# Mutations in an antibody Fv against 5-carboxymethyl-2-hydroxymuconate isomerase

The target was 5-carboxymethyl-2-hydroxymuconate isomerase from Streptomycetaceae: MPHLTVEYSANTAGSFDPRSLAEDLHQAVVTIAGGRAGGCKTRFVRQDEVYIADGSPHYAMVHLEIALLSGRTAETKRALSAAAIDLLRRHVAPMPRFEVQCSVDIRDLDGDAYARHDEPRTEQ

The starting Fv (each chain numbered sequentially, with heavy residues marked H:, light residues L: and target residues unprefixed): VH: QVQLVQSGAEVKKPGASVKVSCKGSGYTSPIFAMHWVRQAPGQRLEWIGEIFFFVGYPKYNQKFKGRVTLTVDISASTAYMELSSLRSEDTAVYYCARVRYLSAKEDRQDIWGQGTLVTVSS VL: DVVMTQSPLSLPVTPGEPASISCRSSQSLDDEYDIDNLNWYLQKPGQSPQLLIYGISNRASGVPDRFSGSGSGTDFTLKISRVEAEDVGVYYCMQSVEMPYTFGQGTKVEIK

Here is the predicted structure of the unmutated complex.
């Protein structure tokens, strides 16, 4: 059930492989914070219109939000954000003409209000 | 094949320190937790702490706070556990264990080192 | 700390017969995070521990299907449907919900 959102400025498109990044992010979430890899869902959101700092065109961003059910300790969340930010750094190819600003935020989902339903696959 | 090889047995005096190494081979990914667990003679397993190998971020059992330090050397594929201010009750076999989920199948994989006997005697 | 209590502490078995080990926790281990919460290990004589079951009921890679885990809340069970001679050793349950992670006392399984 972890929900991951990678929001990125259009000038970073092609600087990372979304599938490879998602695979590593799911591994990190399960290893550090628990949960099952089959419950991790990562979406990639391209942002064509951004304004960063003073609006200069050499700024770029990649922002990752990881939403987990509440109850993990602050220590666990810090370990996850550290691993996730390092994964972003390793996956985003060098872009020397840009200042690429990467960030990670860990959010709690309210377990009392979170609902899910999985429709099982019934045919091969 | 992933293997964990620990450093050899140690005999220490009370008040000394010991540093146990855990060297891995065959890693395909650094994204795993290295756990440290000990077992005193005839006793149950006891969790000491874990370190997320990729980032070197440790978490400790509070029973050992101030006395245990977990570190990694990523380039050497080695994790370390250092225990200071040793007491006779620290006599135990110390294990490292790599815990990783295989992303393709959601299977958990545990690989354990062979154990390191630390004997603390006067 | 979460206290884990196993029963029985000694379990003599006859090969081919079923065996069952109980593990109780001092507080609920309910799976609110879809994470590993209750795990089972086997330590064969002279060996390091090995993972059998994780997340209450998931068999680790290479573990025979005669091993199964079940339970919820504070009560958990490991079952061996048909004990084999190679199954002797000490079985430990372990909770990984709240730090410090804690183990049960162990259940020594041996051939009678």
């Amino acid at each position: 059930m972890p929900h991951l959102t990678v929001e990125y400025s259009a000038n970073t498109a092609g600087s990372f492989d979304p599938r490879s990044l998602a695979e590593d992010l799911h591994q990190a979430v399960v290893t550090i914070a628990g949960g099952r890899a089959g419950g991790c869902k990562t979406r990639f959101v391209r942002q064509d219109e951004v304004y960063i700092a003073d609006g200069s065109p050499h700024y770029a961003m990649v922002h990752l939000e990881i939403a987990l059910l509440s109850g993990r300790t602050a220590e666990t969340k810090r370990a996850l954000s550290a691993a996730a930010i390092d994964l972003l750094r390793r996956h985003v190819a060098p872009m020397p003409r840009f200042e690429v600003q990467c960030s990670v935020d860990i959010r709690d989902l309210d377990g009392d209000a979170y609902a899910r339903h999985d429709e099982p696959r019934t045919e091969q | 094949q992933v293997q964990l090889v620990q450093s050899g047995a140690e005999v220490k005096k009370p008040g000394a320190s010991v540093k146990v190494s855990c060297k891995g081979s065959g890693y395909t990914s650094p994204i795993f937790a290295m756990h440290w667990v000990r077992q005193a003679p005839g006793q149950r397993l006891e969790w000491i702490g874990e370190i997320f190998f990729f980032v070197g971020y440790p978490k400790y059992n509070q029973k050992f706070k101030g006395r245990v330090t977990l570190t990694v050397d990523i380039s050497a594929s080695t994790a370390y556990m250092e225990l200071s201010s040793l007491r006779s009750e620290d006599t135990a076999v110390y294990y490292c264990a790599r815990v990783r989920y295989l992303s393709a199948k959601e299977d958990r994989q545990d690989i354990w080192g062979q154990g390191t006997l630390v004997t603390v005697s006067s | 700390d979460v206290v884990m209590t196993q029963s029985p502490l000694s379990l003599p078995v006859t090969p081919g017969e079923p065996a069952s080990i109980s593990c109780r926790s001092s507080q609920s281990l309910d799976d609110e995070y879809d994470i590993d919460n209750l795990n089972w290990y086997l330590q064969k004589p002279g060996q390091s521990p090995q993972l059998l079951i994780y997340g209450i009921s998931n068999r680790a890679s290479g573990v025979p299907d005669r091993f199964s885990g079940s339970g919820s809340g504070t009560d958990f069970t490991l079952k061996i449907s048909r004990v084999e001679a190679e199954d002797v050793g000490v079985y430990y349950c372990m909770q990984s919900v709240e730090m410090p992670y804690t183990f049960g006392q162990g259940t020594k399984v041996e051939i009678k």

All structures and binding changes described here were predicted by computation, not observed in experiments.

## Glutamate in place of H:Pro58, arginine in place of L:Glu32, asparagine in place of L:Asp34

By the model's reckoning, this variant was a weaker binder than the starting design. H:Pro58 had only grazed Glu75, L:Glu32 had brushed Leu69 and Ser70, and L:Asp34 had skirted Gly35 and Arg36. The variant could not be placed reliably, leaving the loss unexplained.

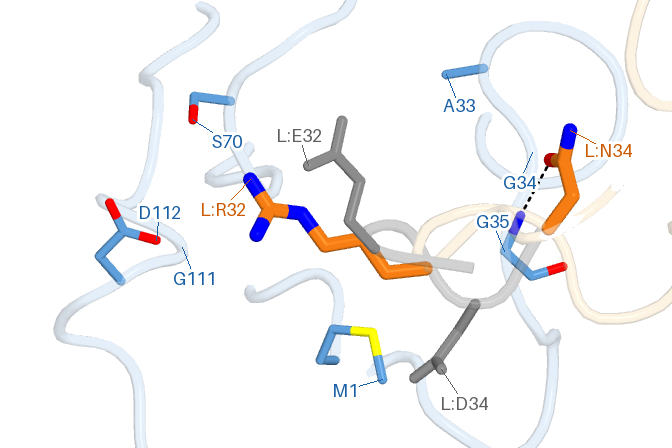
The mutations at L:Asp34 and L:Glu32 near Gly34, Gly35 and Ser70, with old side chains gray, new ones orange and target residues blue. These views use one predicted model apiece and draw its polar contacts as dashes; the text follows the consensus of the predictions, so the two can differ.

## Leucine in place of H:Phe54, phenylalanine in place of H:Tyr101 and H:Ser103

After these mutations, the binder was predicted to hold the target far more tightly than the starting design, and all three were kept. H:Leu54 lay against Ala83, Asp86, Leu87 and Arg90, as phenylalanine had. H:Phe101 retained the backbone hydrogen bond to Gln27 and contact with Val30, while H:Phe103 found no lasting partner.

The binder shifted, bringing H:Phe52 against Gln27 and Ala28 and H:Tyr57 against Ile32, while a few contacts went, including L:Tyr33's hydrogen bond to Ser70. Better seating on the target's helices may explain the gain, but no single mutation could be credited.

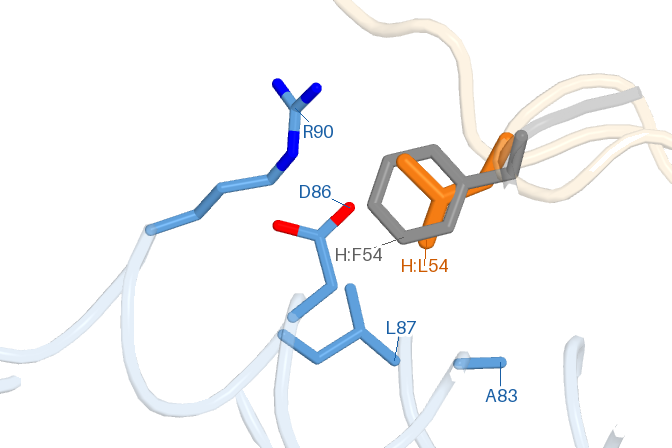
Leucine in place of H:Phe54, beside Ala83, Asp86, Leu87 and Arg90.

## Lysine in place of H:Ala33, histidine in place of H:Phe52

Modelled with the target, this variant seemed a far weaker binder than the best design so far. H:Ala33 had scarcely reached Gln27 and Thr31, whereas H:Phe52 had covered both, plus Ala28 and Ile32. No dependable structure emerged, but added charge and polarity plausibly suited this partly nonpolar patch poorly.

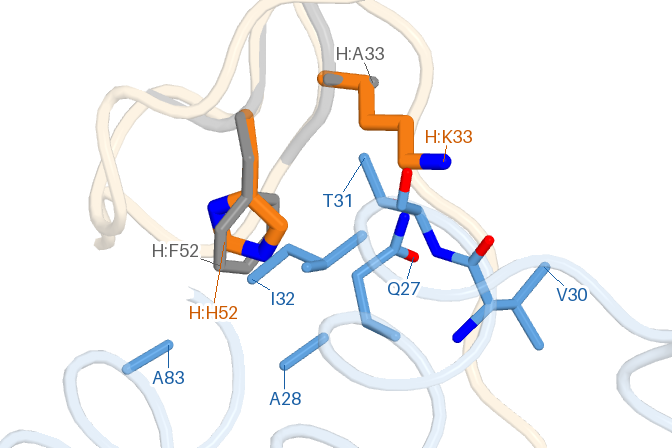
The mutations at H:Ala33 and H:Phe52, overlaid on the earlier pose near Gln27, Ala28, Thr31 and Ile32.

## Leucine in place of H:Glu50, glutamine in place of L:Asp31 and L:Glu98

The predicted affinity trailed far behind that of the best design so far. L:Asp31 had formed a salt bridge with Arg36, which neutral glutamine no longer engaged. The other two positions made little or no target contact either way. The broken bridge probably contributed, as may the lost packing of H:Phe52 against Gln27 and L:Tyr33 against Arg116.

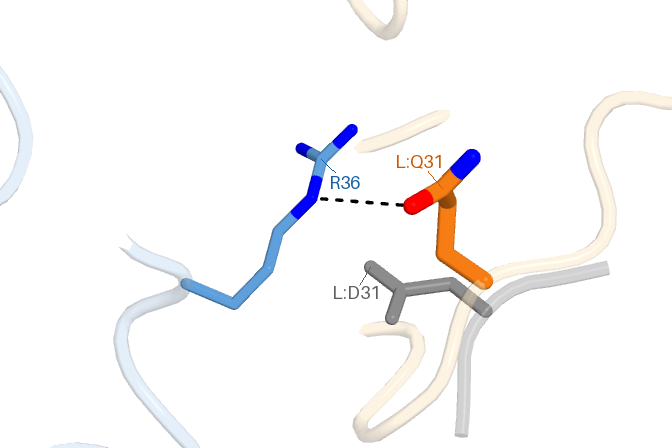
Glutamine in place of L:Asp31, with Arg36.

## Glutamate in place of H:Pro30, serine in place of H:Phe52, histidine in place of L:Tyr33

Between this variant and the best design so far, the model strongly preferred the latter. H:Pro30 had rested against Arg90. L:Tyr33 had nestled among Met1, Arg36, Gly38, Gly39, Arg116 and Asp118, hydrogen-bonding to Arg116. The variant's placement was uncertain, though shrinking both H:Phe52 and L:Tyr33 may have removed two anchors.

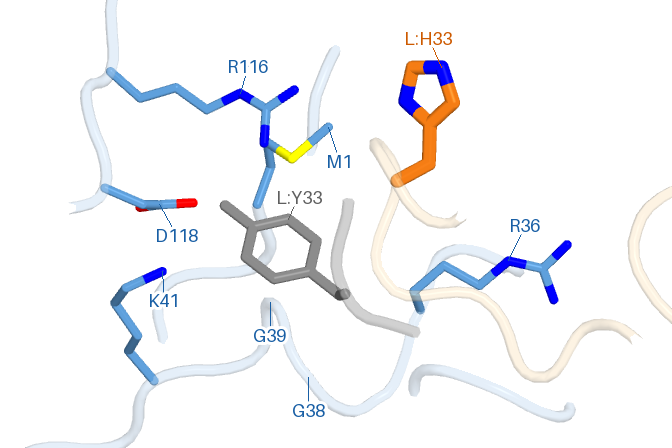
Histidine in place of L:Tyr33, overlaid on the earlier pose near Met1, Gly38, Arg116 and Asp118.

## Valine in place of H:Phe52, asparagine in place of H:Arg100, aspartate in place of L:Val97

The model judged this variant a much weaker binder than the best design so far. Of the phenylalanine's partners, H:Val52 reached only Ile32. Neutral H:Asn100 lost arginine's salt bridge with Asp24, and L:Asp97 lost valine's backbone hydrogen bond to Arg36. H:Lys59 also let go of Thr31 and Ile32. Any of these losses could have mattered.

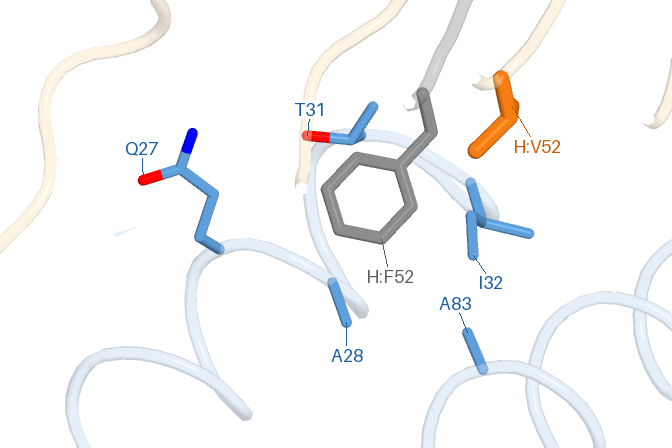
Valine in place of H:Phe52, with Gln27, Ala28, Thr31 and Ile32.

## Tyrosine in place of L:Asp31, tryptophan in place of L:Asp36

With these mutations, the binder was expected to hold on about as tightly as the best design so far, and neither was kept. L:Tyr31 still leaned on Arg36 but could not form a salt bridge, and L:Trp36, like the aspartate, made no stable contact. L:Asp34 took over the bridge to Arg36, which may have compensated.

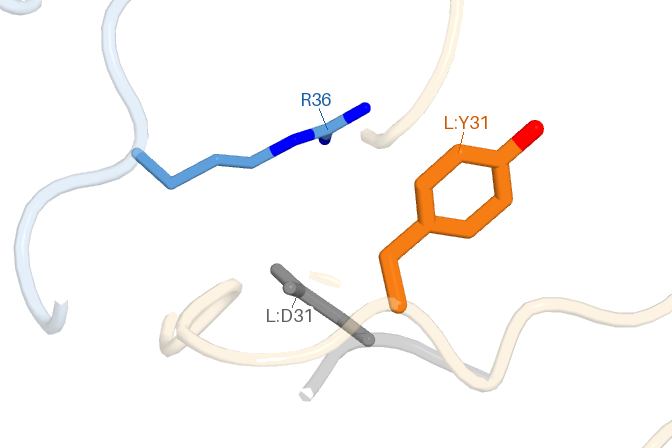
Tyrosine in place of L:Asp31, with Arg36.

## Valine in place of H:Leu54, alanine in place of H:Arg100

In the modelled complex, this variant appeared to bind far more weakly than the best design so far. Leucine had spanned Ala83, Asp86, Leu87 and Arg90, but the shorter valine only skimmed Asp86 and Arg90. Alanine gave up the salt bridge to Asp24. Both positions probably needed their reach, though the effects were not separated.

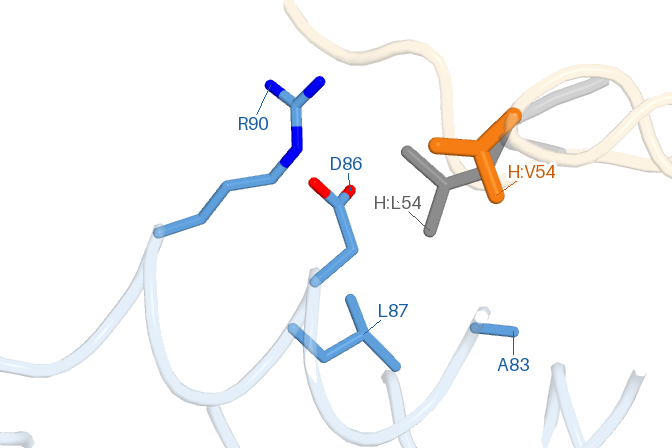
Valine in place of H:Leu54, with Ala83, Asp86, Leu87 and Arg90.

## Valine in place of H:Ile31, glycine in place of L:Asp34

The computed affinity exceeded that of the best design so far, and both mutations were carried forward. H:Val31 stayed against Asp24 and Gln27 but no longer reached Leu87. L:Gly34 lightly touched Arg36, whereas aspartate had lacked a steady partner. These contacts did not explain the gain, although glycine may have let its loop settle more comfortably.

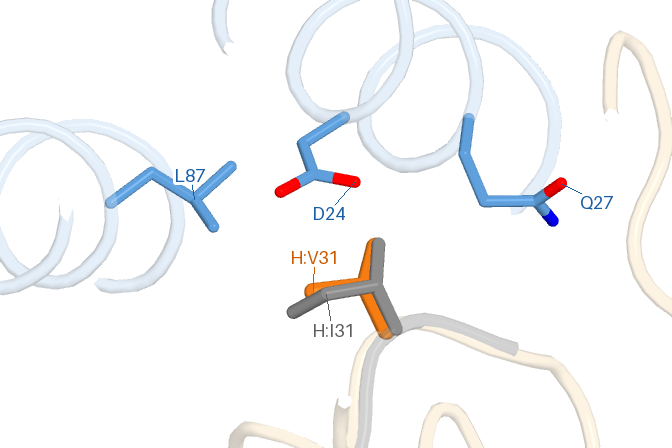
Valine in place of H:Ile31, with Asp24, Gln27 and Leu87.

## Leucine in place of H:Pro30, glutamate in place of H:Gln109, phenylalanine in place of L:Tyr33

Of this variant and the best design so far, the latter was by far the better predicted binder. L:Tyr33 had hydrogen-bonded to Arg116 and Asp118 and, backbone to backbone, to Gly38. Phenylalanine, which lacks the hydroxyl, kept only packing against Arg116. H:Leu30 grazed Arg90 as proline had, and H:Glu109, like glutamine, had no steady partner, making the lost tyrosine the likeliest cause.

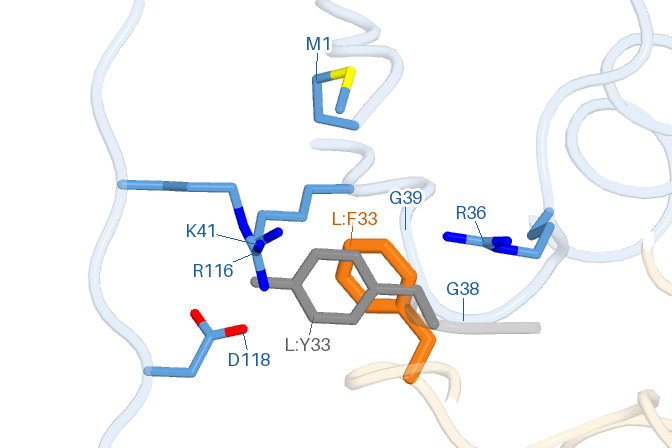
Phenylalanine in place of L:Tyr33, with Met1, Gly38, Arg116 and Asp118.

## Phenylalanine in place of L:Tyr33, leucine in place of L:Val97

By the model's estimate, this variant bound more weakly than the best design so far. L:Phe33 preserved most of tyrosine's packing but none of its hydrogen bonds, while L:Leu97, like valine, hardly met Arg36. H:Phe101 also lost contact with Val30. The result suggested that ring packing alone could not stand in for tyrosine's polar contacts.

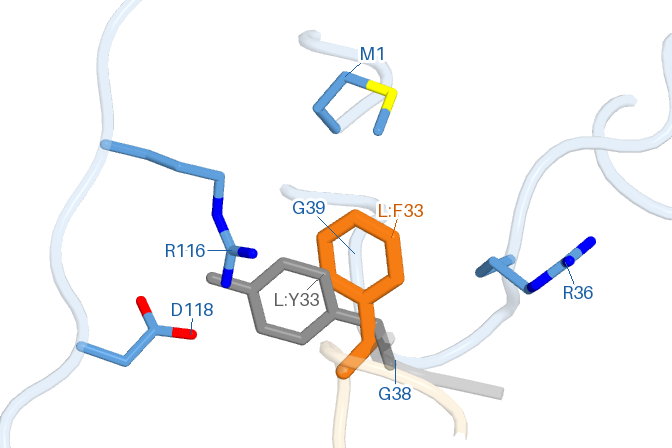
Phenylalanine in place of L:Tyr33, with Met1, Arg36, Gly38, Gly39 and Arg116.

## Threonine in place of H:Pro58, phenylalanine in place of L:Tyr33

After these mutations, the modelled binder held on far more loosely than the best design so far. L:Phe33 sat against Met1, Gly38, Gly39 and Arg116, again without hydrogen bonds. Neither H:Pro58 nor H:Thr58 engaged the target steadily, so any added cost may have come from losing proline's restraint on the loop.

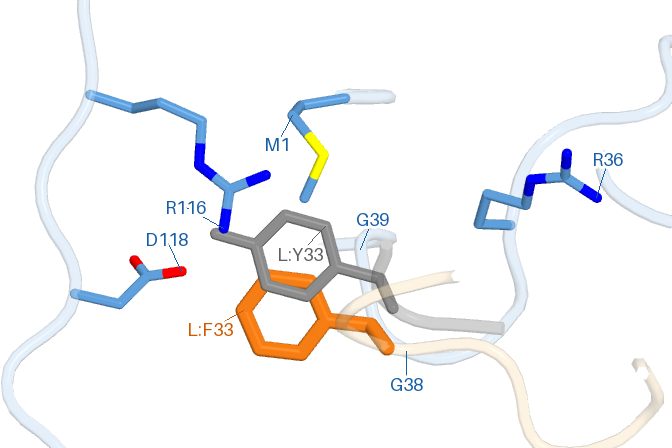
Phenylalanine in place of L:Tyr33, with Met1, Gly38, Gly39, Arg116 and Asp118.

## Phenylalanine in place of L:Tyr33, asparagine in place of L:Ile35

Modelled in complex, this variant looked weaker than the best design so far. L:Phe33 made only glancing contact with Met1 and Arg36, and polar L:Asn35 lost isoleucine's nonpolar contact with Ala37. H:Phe103 picked up Ala37, apparently without making up for the loosened light-chain loop.

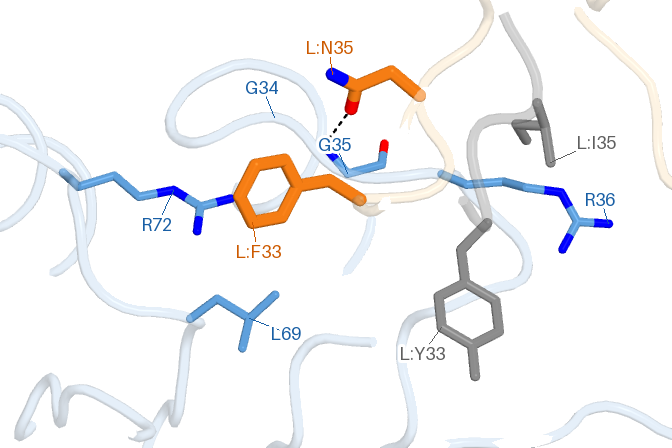
The mutations at L:Tyr33 and L:Ile35 near Gly34, Gly35 and Arg36, with the old binder overlaid on the new pose.

## Tryptophan in place of L:Tyr33, glutamate in place of L:Gly34

The predicted affinity fell short of that of the best design so far. The bulkier L:Trp33 lay against Leu69 and Arg72, giving up tyrosine's partners and hydrogen bonds. L:Glu34 formed a salt bridge with Arg36, but L:Asp31 lost its own, so the added acid seemingly just exchanged one bridge for another.

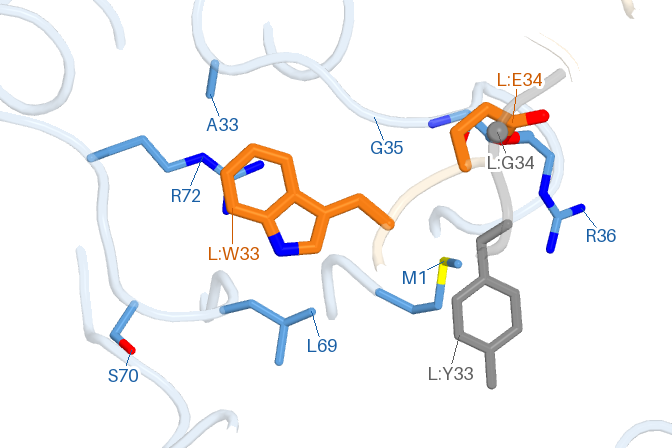
The mutations at L:Tyr33 and L:Gly34 near Arg36, Leu69 and Arg72, with the old binder overlaid on the new pose.

## Tyrosine in place of H:Phe32, glycine in place of H:Leu54

Set against this variant, the best design so far was much the stronger predicted binder. Without a side chain, H:Gly54 lost all of leucine's packing against Ala83, Asp86, Leu87 and Arg90. H:Tyr32 gave up only a faint contact with Gln27, so the missing leucine probably mattered more.

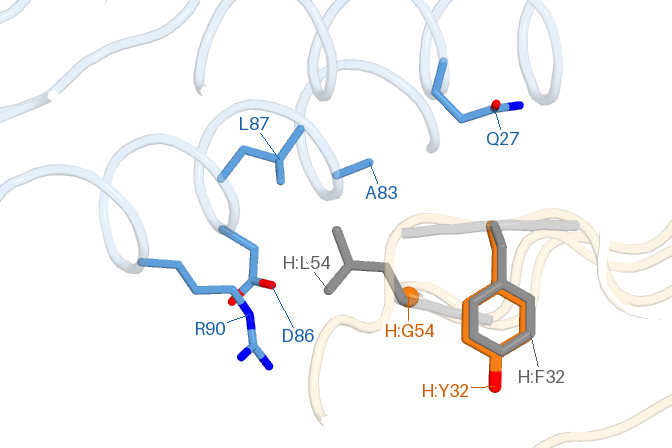
The mutations at H:Phe32 and H:Leu54, with Gln27, Ala83, Asp86, Leu87 and Arg90.

## The final design and what the predictions favored

The best design overall carried H:Val31, H:Leu54, H:Phe101, H:Phe103 and L:Gly34, and was predicted to bind far better than the starting design: VH: QVQLVQSGAEVKKPGASVKVSCKGSGYTSPVFAMHWVRQAPGQRLEWIGEIFFLVGYPKYNQKFKGRVTLTVDISASTAYMELSSLRSEDTAVYYCARVRFLFAKEDRQDIWGQGTLVTVSS VL: DVVMTQSPLSLPVTPGEPASISCRSSQSLDDEYGIDNLNWYLQKPGQSPQLLIYGISNRASGVPDRFSGSGSGTDFTLKISRVEAEDVGVYYCMQSVEMPYTFGQGTKVEIK

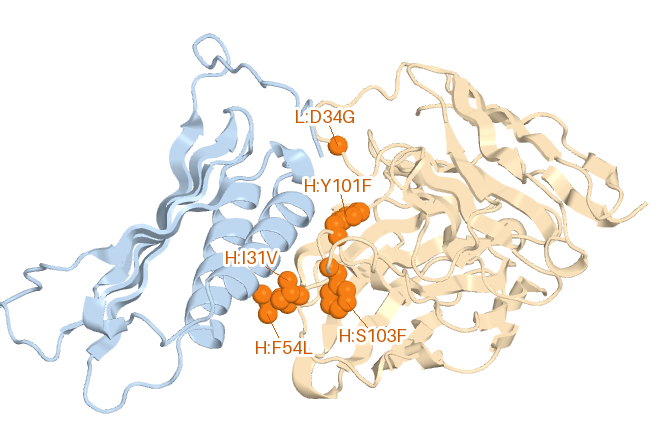
The final complex, with the target pale blue, the binder pale orange and side chains that differ from the start as orange spheres.

Because mutations always came in groups, each position's preference remained an inference. On the target's helices, the predictions favored substantial nonpolar side chains: H:Phe52 across Gln27, Ala28, Thr31 and Ile32, and H:Leu54 across Ala83, Asp86, Leu87 and Arg90. H:Val31, H:Tyr57, H:Lys59 and H:Phe101 supplied further packing or hydrogen bonds. The predictions also favored complementary charges, with H:Arg100 facing Asp24 and a light-chain acid such as L:Asp31 facing Arg36, and the ring and hydroxyl of L:Tyr33 beside Arg116 and Asp118.

The changes to avoid were shrinking H:Phe52 or H:Leu54, neutralizing H:Arg100, leaving Arg36 without an acidic partner, and replacing L:Tyr33, even with another aromatic residue. Each came with weaker predicted binding.